# Fitting a minibinder to a DUF3558 protein

A tryptophan, flanked by isoleucines, stands out on one face of a DUF3558 family protein from Nocardiaceae. Nearby lie a phenylalanine and several aspartates, offering an 80-residue helical minibinder both greasy and charged partners.

Target: MLIARLRTVGVTGVAAVLLGGCGGSVKGTPVAELWDPCSIPSNALVGAGIDPAPLGSDKNPASTAAEAAFCTYATDSFDLTVYSFRAPMDARSTPEEAREEIEVGGRGAIRFDRPITPTWVSCIVGIDARSSSVELEARPDIVTPSNEDPCSVATKLTELLLPHLPR

Starting binder: MSERRKRRLAQFFLFNLIIVLKQMDEEEAAEAIVEVIEQFPGETDFTEFFLEILREFSEDDEHARKIAKQIAKRLEEKLQ

Computed backbone of the complex, before any changes:
């Protein structure tokens, strides 16, 4: 029991926890195909300063039973997690810290902080696609801290990767 | 695997544990954390790093505080 929970945490548990509380698809109705967040080309990742070898991912991002998928990469001083959701951000709205409406590469986006602990805070940029959404989370590296603002990093990486995100 | 990548993997693993711990009952969470710590024998920096994050988490969250108390209890039992 406990070992299975630890393995789930190390591979897929984070995605389930972070996505909880959002609406889901009903079986038998048209649903958006779940975009694979690991599908960003390696050369685009490298061009944005991202190590293309993921730290971790959901192994079945295209599963129709899954509400979401993720892929996590390392940069010099931040981890980047790319989330893919079957629902637009409005259907997943929950109370969170202040949300900013911003524009990234001509697309509307939402930006907000996500505290992991009181002193370990990431920033998320979320973008709607047709009937789905994508979130990019920049999480500071605790071991090698940076003076860069996580929201500036999340916004920059979203802009650099925008051509490869679903529309 | 480089030492830098090992530390990034450990940090990613700790992030995942923190997220799951917020949704686990305190005793289950403490057992899971101790089991993870035991998988990295001789990794003093990893254990100290993890405990520092958990201590900060427990200062602002009652659930995390209860988890931290259970971890301390289990570690003391294992050292006896």
């Amino acid at each position: 029991m406990l070992i299975a929970r630890l393995r789930t945490v190390g591979v897929t548990g984070v995605a389930a926890v972070l996505l909880g509380g959002c609406g889901g698809s009903v079986k038998g109705t048209p649903v958006a195909e779940l975009w694979d967040p690991c599908s960003i080309p390696s050369n685009a990742l490298v061009g944005a300063g991202i190590d293309p070898a993921p730290l971790g991912s959901d192994k079945n991002p295209a599963s129709t039973a899954a509400e979401a998928a993720f892929c996590t990469y390392a940069t010099d001083s931040f981890d980047l997690t790319v989330y893919s959701f079957r629902a637009p951000m409005d259907a997943r709205s929950t109370p969170e810290e202040a949300r900013e409406e911003i524009e990234v590469g001509g697309r509307g986006a939402i930006r907000f902080d996500r505290p992991i602990t009181p002193t370990w805070v990431s920033c998320i940029v979320g973008i709607d696609a047709r009937s789905s959404s994508v979130e990019l989370e920049a999480r500071p590296d605790i071991v090698t801290p940076s003076n860069e603002d996580p929201c500036s990093v999340a916004t920059k990486l979203t802009e650099l990767l925008l051509p490869h995100l679903p529309r | 695997m480089s030492e830098r990548r090992k530390r990034r993997l450990a940090q990613f693993f700790l992030f995942n544990l923190i997220i799951v711990l917020k949704q686990m009952d305190e005793e289950e969470a403490a057992e899971a954390i101790v089991e993870v710590i035991e998988q990295f024998p001789g990794e003093t920096d990893f254990t100290e790093f993890f405990l520092e994050i958990l201590r900060e988490f427990s200062e602002d969250d009652e659930h995390a505080r209860k988890i931290a108390k259970q971890i301390a209890k289990r570690l003391e039992e294992k050292l006896q």

Every structure and verdict here comes from computation, and no affinity has been measured. Each mutant is made from the best design so far, called the reference, and compared with it. Replaced residues belong to the binder, and the partners they touch belong to the target.

## R4A, F15S, N16Q and E56M

In the starting binder, Arg4 forms a salt bridge with Asp76, Asn16 touches Val14 and Glu56 hydrogen-bonds to Thr119. Phe15 lies against Arg114, Ile116, Trp120 and Arg139.

The mutant ranks better and becomes the reference. In a shifted pose, Ser15 keeps Ile116 and Trp120, Gln16 hydrogen-bonds to Tyr83, and Ala4 and Met56 have no lasting partners. Less bulk at position 15 may let the helix settle, though no replacement can be credited alone.

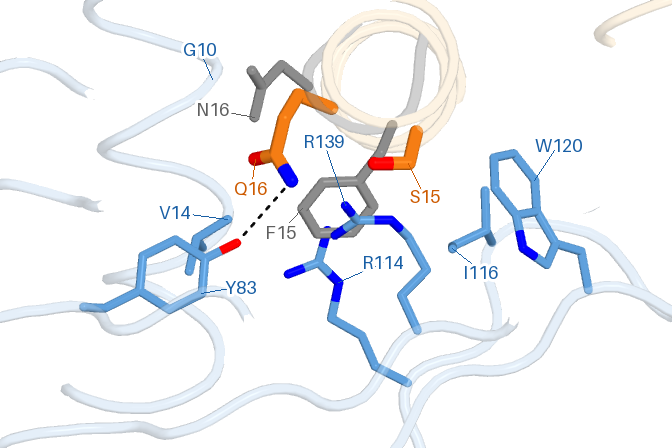
F15S and N16Q near Tyr83, Ile116 and Trp120, with old side chains gray, new ones orange and target residues blue. Only one of the repeated predictions is pictured each time, with dashes for its possible hydrogen bonds; the text counts only contacts that most of the models share.

## I19L and F57V

Ile19 rests on Arg114 and Ile116, and Phe57 on Thr117, Trp120 and Ile142. Predicted binding is greatly improved, and both replacements carry forward. Leu19 keeps the same partners, while Val57 retains only Trp120. The binder's Met56 now reaches Val143 and its Asp61 reaches Thr117, so removing the ring may let the third helix fit more closely.

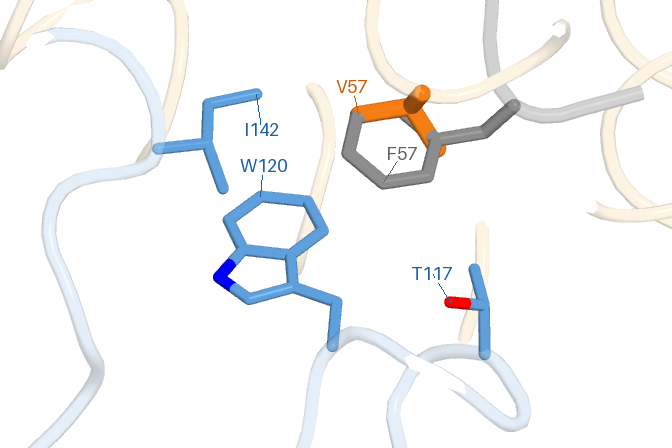
F57V beside the target's Thr117, Trp120 and Ile142.

## I18D, L19V, E31D and V57F

Ile18 touches Ile116, Leu19 touches Arg114 and Ile116, and Val57 touches Trp120; Glu31 is unengaged. This mutant ranks far worse. The binder moves and Asp18 pairs with Arg114, but Val19 and Phe57 sit free. The salt bridge apparently cannot repay the lost hydrophobic packing.

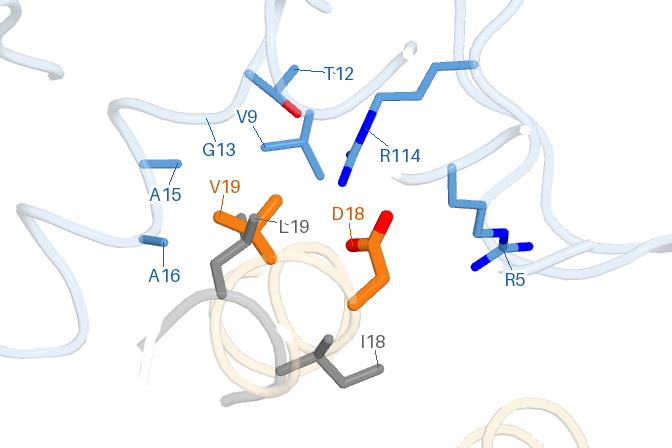
L19V and I18D near the target's Arg114, with the old binder overlaid on the new pose.

## F12L and K22Q

Phe12 nestles against Phe70, Thr72 and Arg139, while Lys22 hydrogen-bonds to the backbone of Pro115 and Ile116. Predicted affinity is much lower. In the altered pose, Leu12 misses Phe70 and Gln22 only grazes Ile116. Either loss could be responsible.

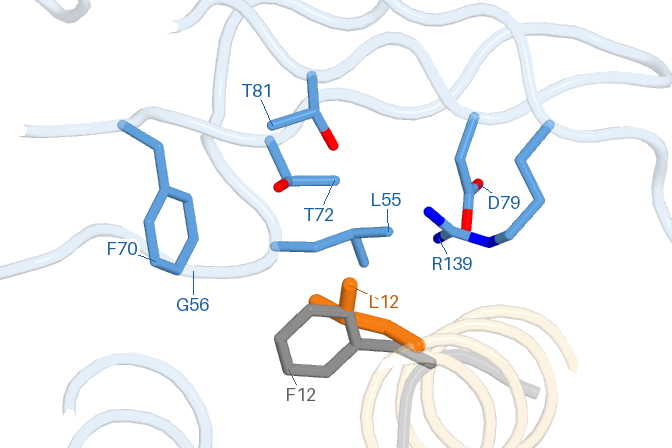
F12L among the target's Phe70, Thr72 and Arg139.

## F12L and Q23D

Phe12, the neighbor of Phe70, now changes alongside Gln23, which has no regular partner. The calculation strongly disfavors the pair. Leu12 again misses Phe70, suggesting that aromatic packing matters, although the new charge on the unpartnered Asp23 could contribute.

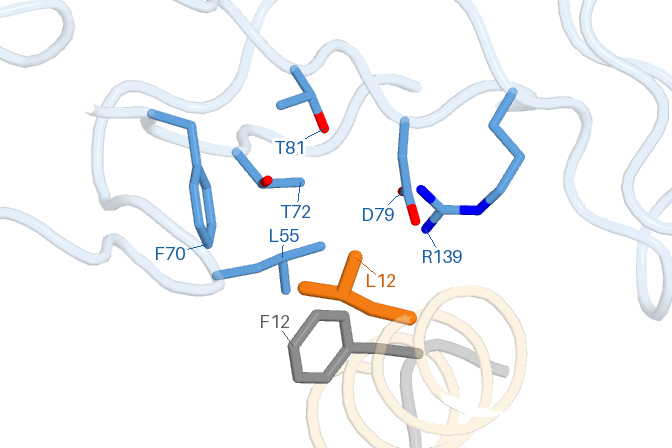
F12L with the target's Leu55, Phe70 and Thr72.

## V20A and T44P

Val20 leans on Leu6, while Thr44 sits in a loop without a stable target contact. Predicted affinity is higher, making this the new reference. Neither Ala20 nor Pro44 engages the target, so the contacts do not explain the gain.

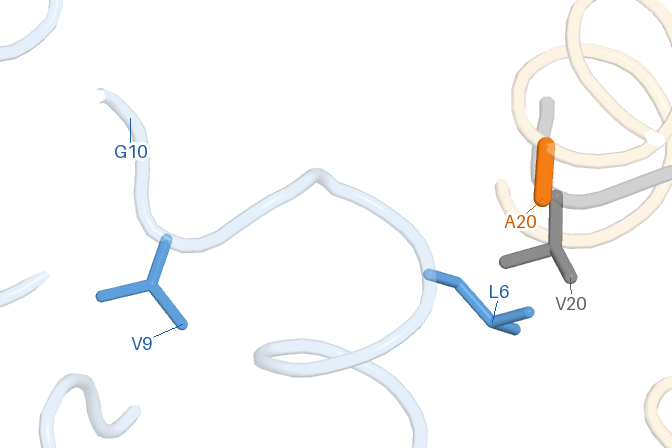
V20A near the target's Leu6, Val9 and Gly10.

## M24R and M56F

Met24 touches Leu6, and Met56 covers Ile142 and Val143. These replacements are predicted to be very damaging. Phe56 keeps its partners, but Arg24 leaves Leu6 and the pose shifts. A charge beside leucine, or a rigid ring replacing a flexible chain, may spoil the fit.

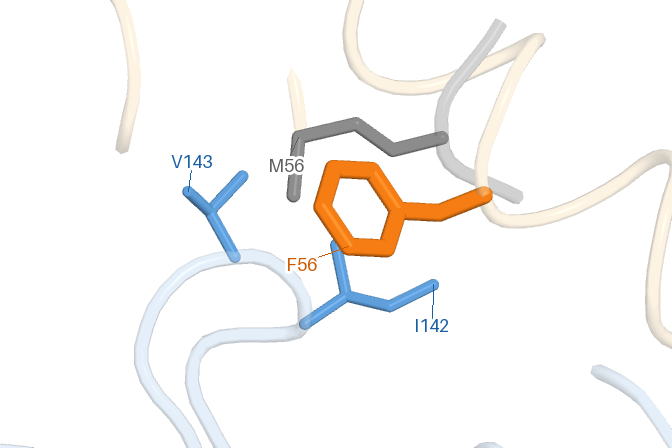
M56F beside the target's Ile142 and Val143.

## F12Y, E35D, Q39L and D60T

Phe12 meets Phe70, Thr72 and Arg139, and Asp60 skims Thr119. Glu35 and Gln39 touch Leu2, with Glu35 also pairing with the target's Arg5.

Predicted binding is sharply reduced. Thr60 hydrogen-bonds to Thr119 in a changed pose, but Tyr12 loses Arg139, and Asp35 and Leu39 disengage. Those losses probably outweigh the new bond.

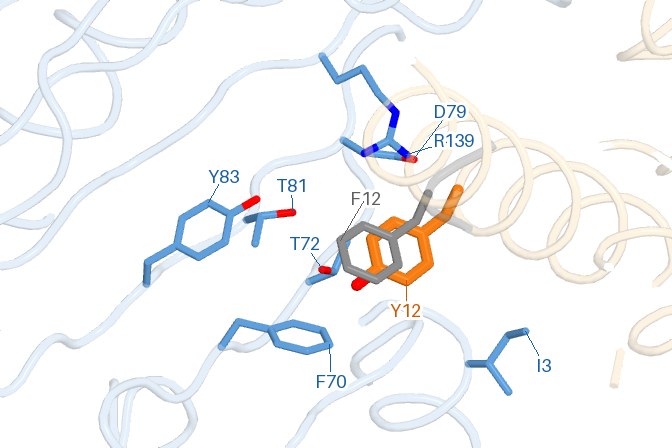
F12Y near the target's Phe70, Thr72 and Arg139.

## F12L and S15A

Phe12 adjoins Phe70, and Ser15 lies against Ile116 and Trp120. The result ranks far below the reference. As the binder shifts, Leu12 trades Phe70 for Leu55, while Ala15 adds Arg139. The missing ring is again a plausible cause.

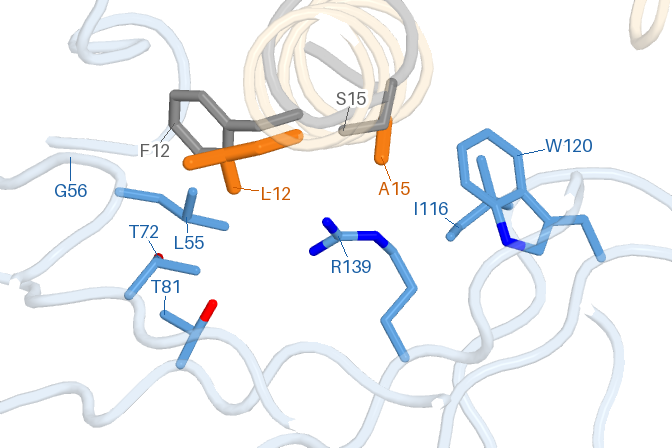
F12L and S15A with the target's Leu55, Trp120 and Arg139.

## R8W and Q11V

Arg8 forms salt bridges with Asp79 and Asp141, hydrogen-bonds to the backbone of Thr75 and Asp76, and touches Leu55. Gln11 rests on Trp120 and hydrogen-bonds to Asp141 and the Ile142 backbone.

The combination is heavily disfavored by the calculation, which finds no reliable placement for the binder. Hydrophobic side chains presumably cannot sustain this polar network.

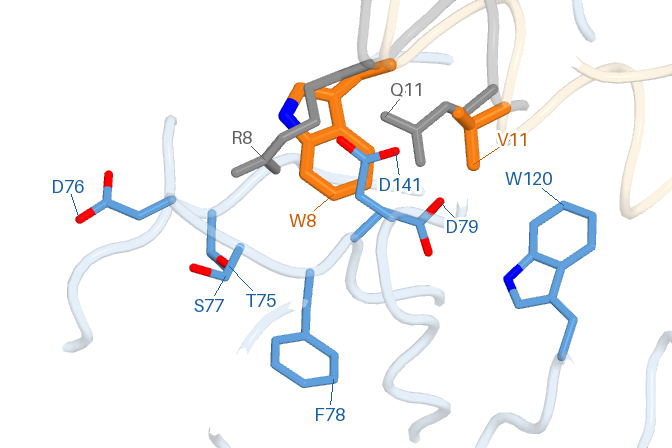
R8W and Q11V with the target's Asp79, Trp120 and Asp141.

## Q11I and S15T

Gln11 bonds to Asp141 and Ile142, while Ser15 touches Ile116 and Trp120. Predicted affinity is far lower. The pose changes, leaving Ile11 on Val143 and Thr15 on Trp120 and Arg139. The lost hydrogen bonds may be to blame, and β-branched residues also tend to suit helices poorly.

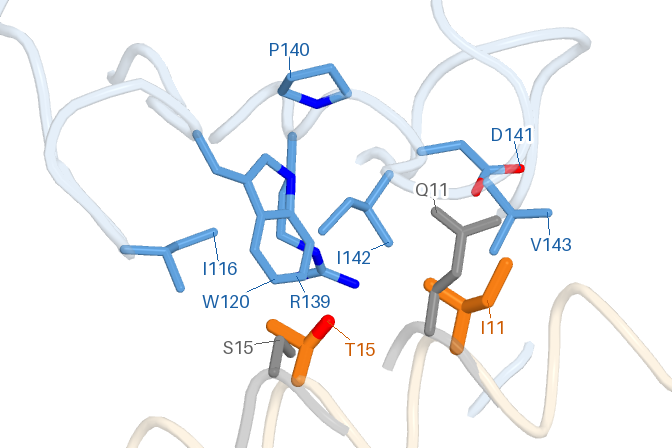
Q11I and S15T near the target's Trp120, Asp141 and Val143.

## Q16I and M24F

Gln16 hydrogen-bonds to Tyr83, and Met24 contacts Leu6. The mutant ranks much worse. Ile16 finds the target's Leu18 but cannot bond to the tyrosine hydroxyl, and Phe24 lets go of Leu6. Both losses may count.

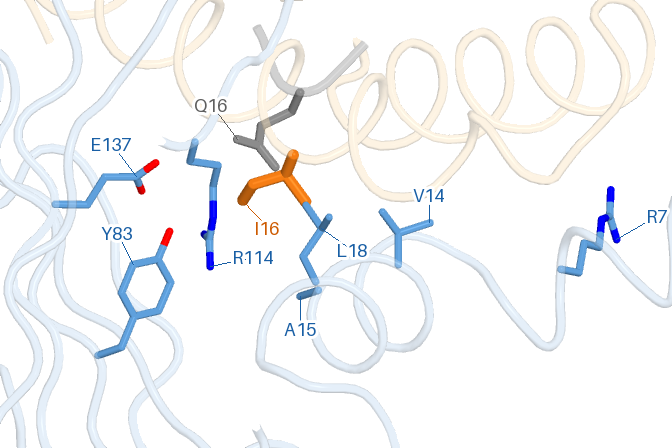
Q16I near the target's Leu18 and Tyr83.

## F12I and D61I

Phe12 spans Phe70, Thr72 and Arg139, and Asp61 lies against Thr117 and Pro118. Predicted binding is greatly reduced. In the shifted complex, Ile12 reaches only Leu55 and Thr72, and Ile61 holds nothing. Hydrophobicity alone seems insufficient at these positions.

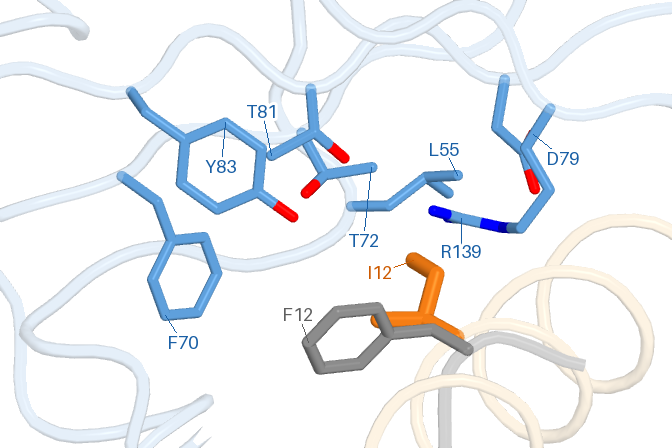
F12I with the target's Leu55, Phe70 and Thr72.

## R8F, F12Y, A32S and V57I

Arg8 pairs with Asp79 and Asp141, and Phe12 meets Phe70, Thr72 and Arg139. Ala32 brushes Leu2 and Leu6, while Val57 touches Trp120.

Together, the replacements are predicted to be severely damaging. The binder moves: Phe8 spreads across the loop around Asp76, Ser32 finds Val9, Ile57 adds Thr117 and Ile142, and Tyr12 loses Arg139. Broader packing appears to be a poor substitute for charge pairing.

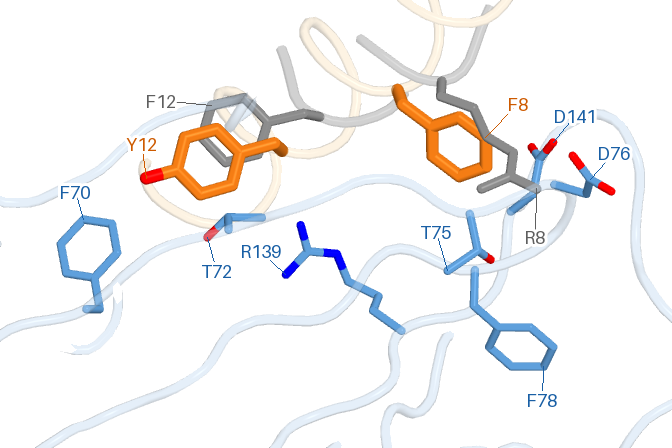
R8F and F12Y near the target's Phe70, Asp76 and Asp141.

## M1E and R8K

Met1 has no settled partner, whereas Arg8 bridges Asp79 and Asp141. This mutant ranks worse. Glu1 stays free, and in a shifted pose Lys8 keeps Asp141 and the backbone bonds but loses Asp79. Retaining the charge probably limits the harm, though lysine lacks the reach of arginine's forked tip.

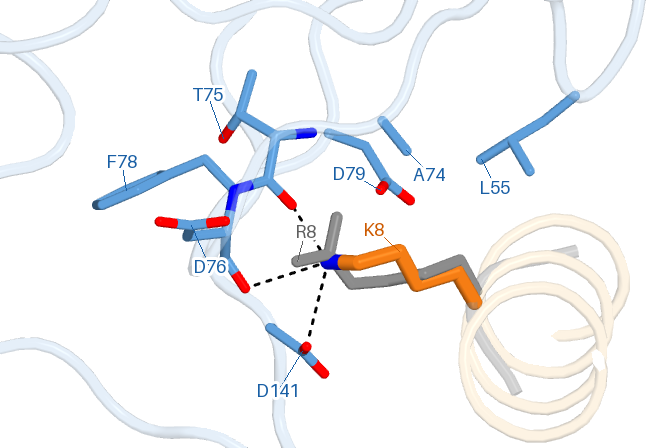
R8K with the target's Thr75, Asp76, Asp79 and Asp141.

## Q11I and V57A

Gln11 bonds to Asp141 and Ile142, and Val57 leans on Trp120. The calculation strongly disfavors these replacements. The binder repositions, with Ile11 touching Trp120 and Ile142 without hydrogen bonds, and Ala57 apparently too short to reach the tryptophan.

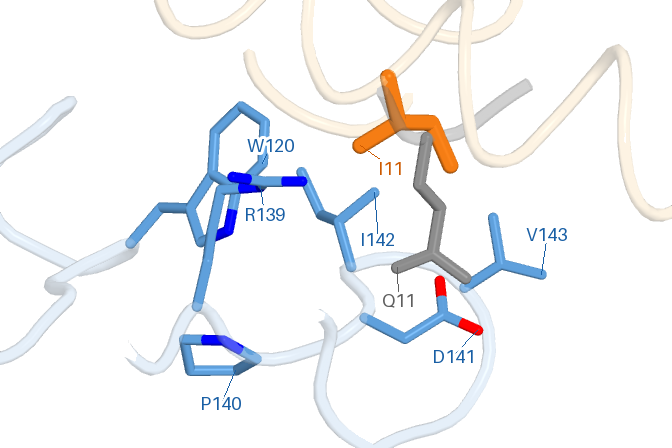
Q11I beside the target's Trp120, Asp141 and Ile142.

## Q11M and E31N

Gln11 donates hydrogen bonds to Asp141 and Ile142, and in this reference Glu31 pairs with the target's Arg5. Predicted affinity is much lower. Met11 preserves only the packing, Asn31 loses the salt bridge, and the binder's Met56 and Val57 detach as it shifts. The missing polar links may have held it in register.

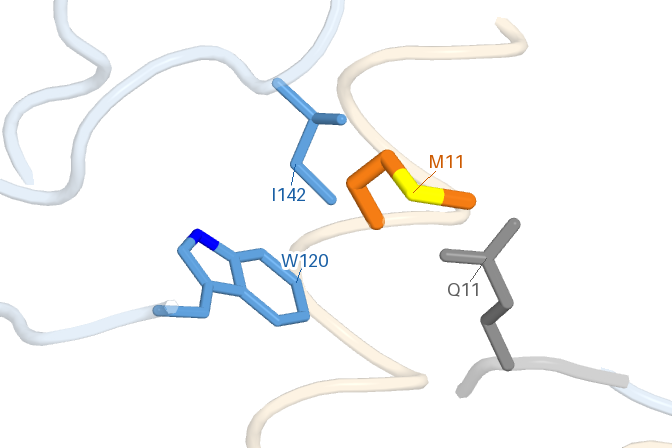
Q11M near the target's Trp120 and Ile142, with the old binder overlaid on the new pose.

## R5W, R7M, R8Y and L19W

The binder's Arg5 pairs with Asp51 and bonds to the backbone of Ala53 and Pro54. Arg7 touches Val143, Arg8 holds Asp79 and Asp141, and Leu19 meets Arg114 and Ile116.

This mutant ranks far worse, and no trustworthy pose emerges. Stripping positive charge from a helix facing aspartates is a likely cause, perhaps compounded by bulk.

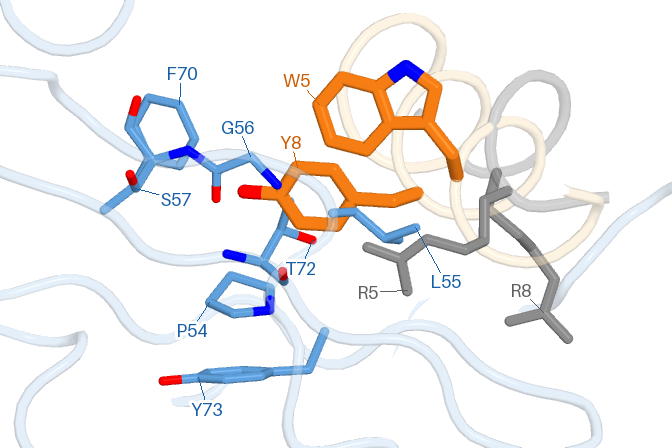
R8Y and R5W near the target's Pro54, Leu55 and Phe70, with the mutant overlaid on the reference pose.

## What this target wants

The best design combines R4A, F15S, N16Q, I19L, V20A, T44P, E56M and F57V, and ranks far better than the start.

Final binder: MSEARKRRLAQFFLSQLILALKQMDEEEAAEAIVEVIEQFPGEPDFTEFFLEILRMVSEDDEHARKIAKQIAKRLEEKLQ

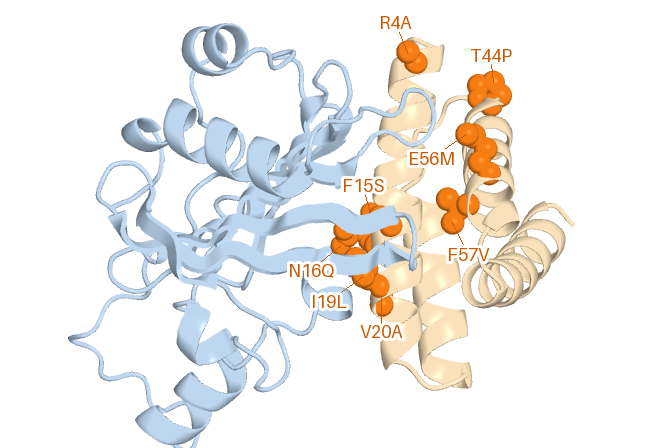
The final complex, with the target pale blue, the binder pale orange and side chains that differ from the start as orange spheres.

The predictions favor an interface carried by the binder's first helix: arginine at 8 for Asp79 and Asp141, glutamine at 11 for Asp141 and the Ile142 backbone, and phenylalanine at 12 for Phe70 and Arg139. Every mutant altering these ranks lower, although each carries other replacements too.

Around that core, the favored binder offers Arg5 to Asp51, Gln16 to Tyr83 and Lys22 to the backbone of Pro115 and Ile116. It covers the greasy patch around the target's Trp120 with a small Ser15 and the nonaromatic Ile18, Leu19, Met56 and Val57.

The calculations argue against swapping the polar anchors for hydrophobic residues, replacing Phe12 even with a close relative and, more tentatively, crowding the Trp120 patch with aromatic rings.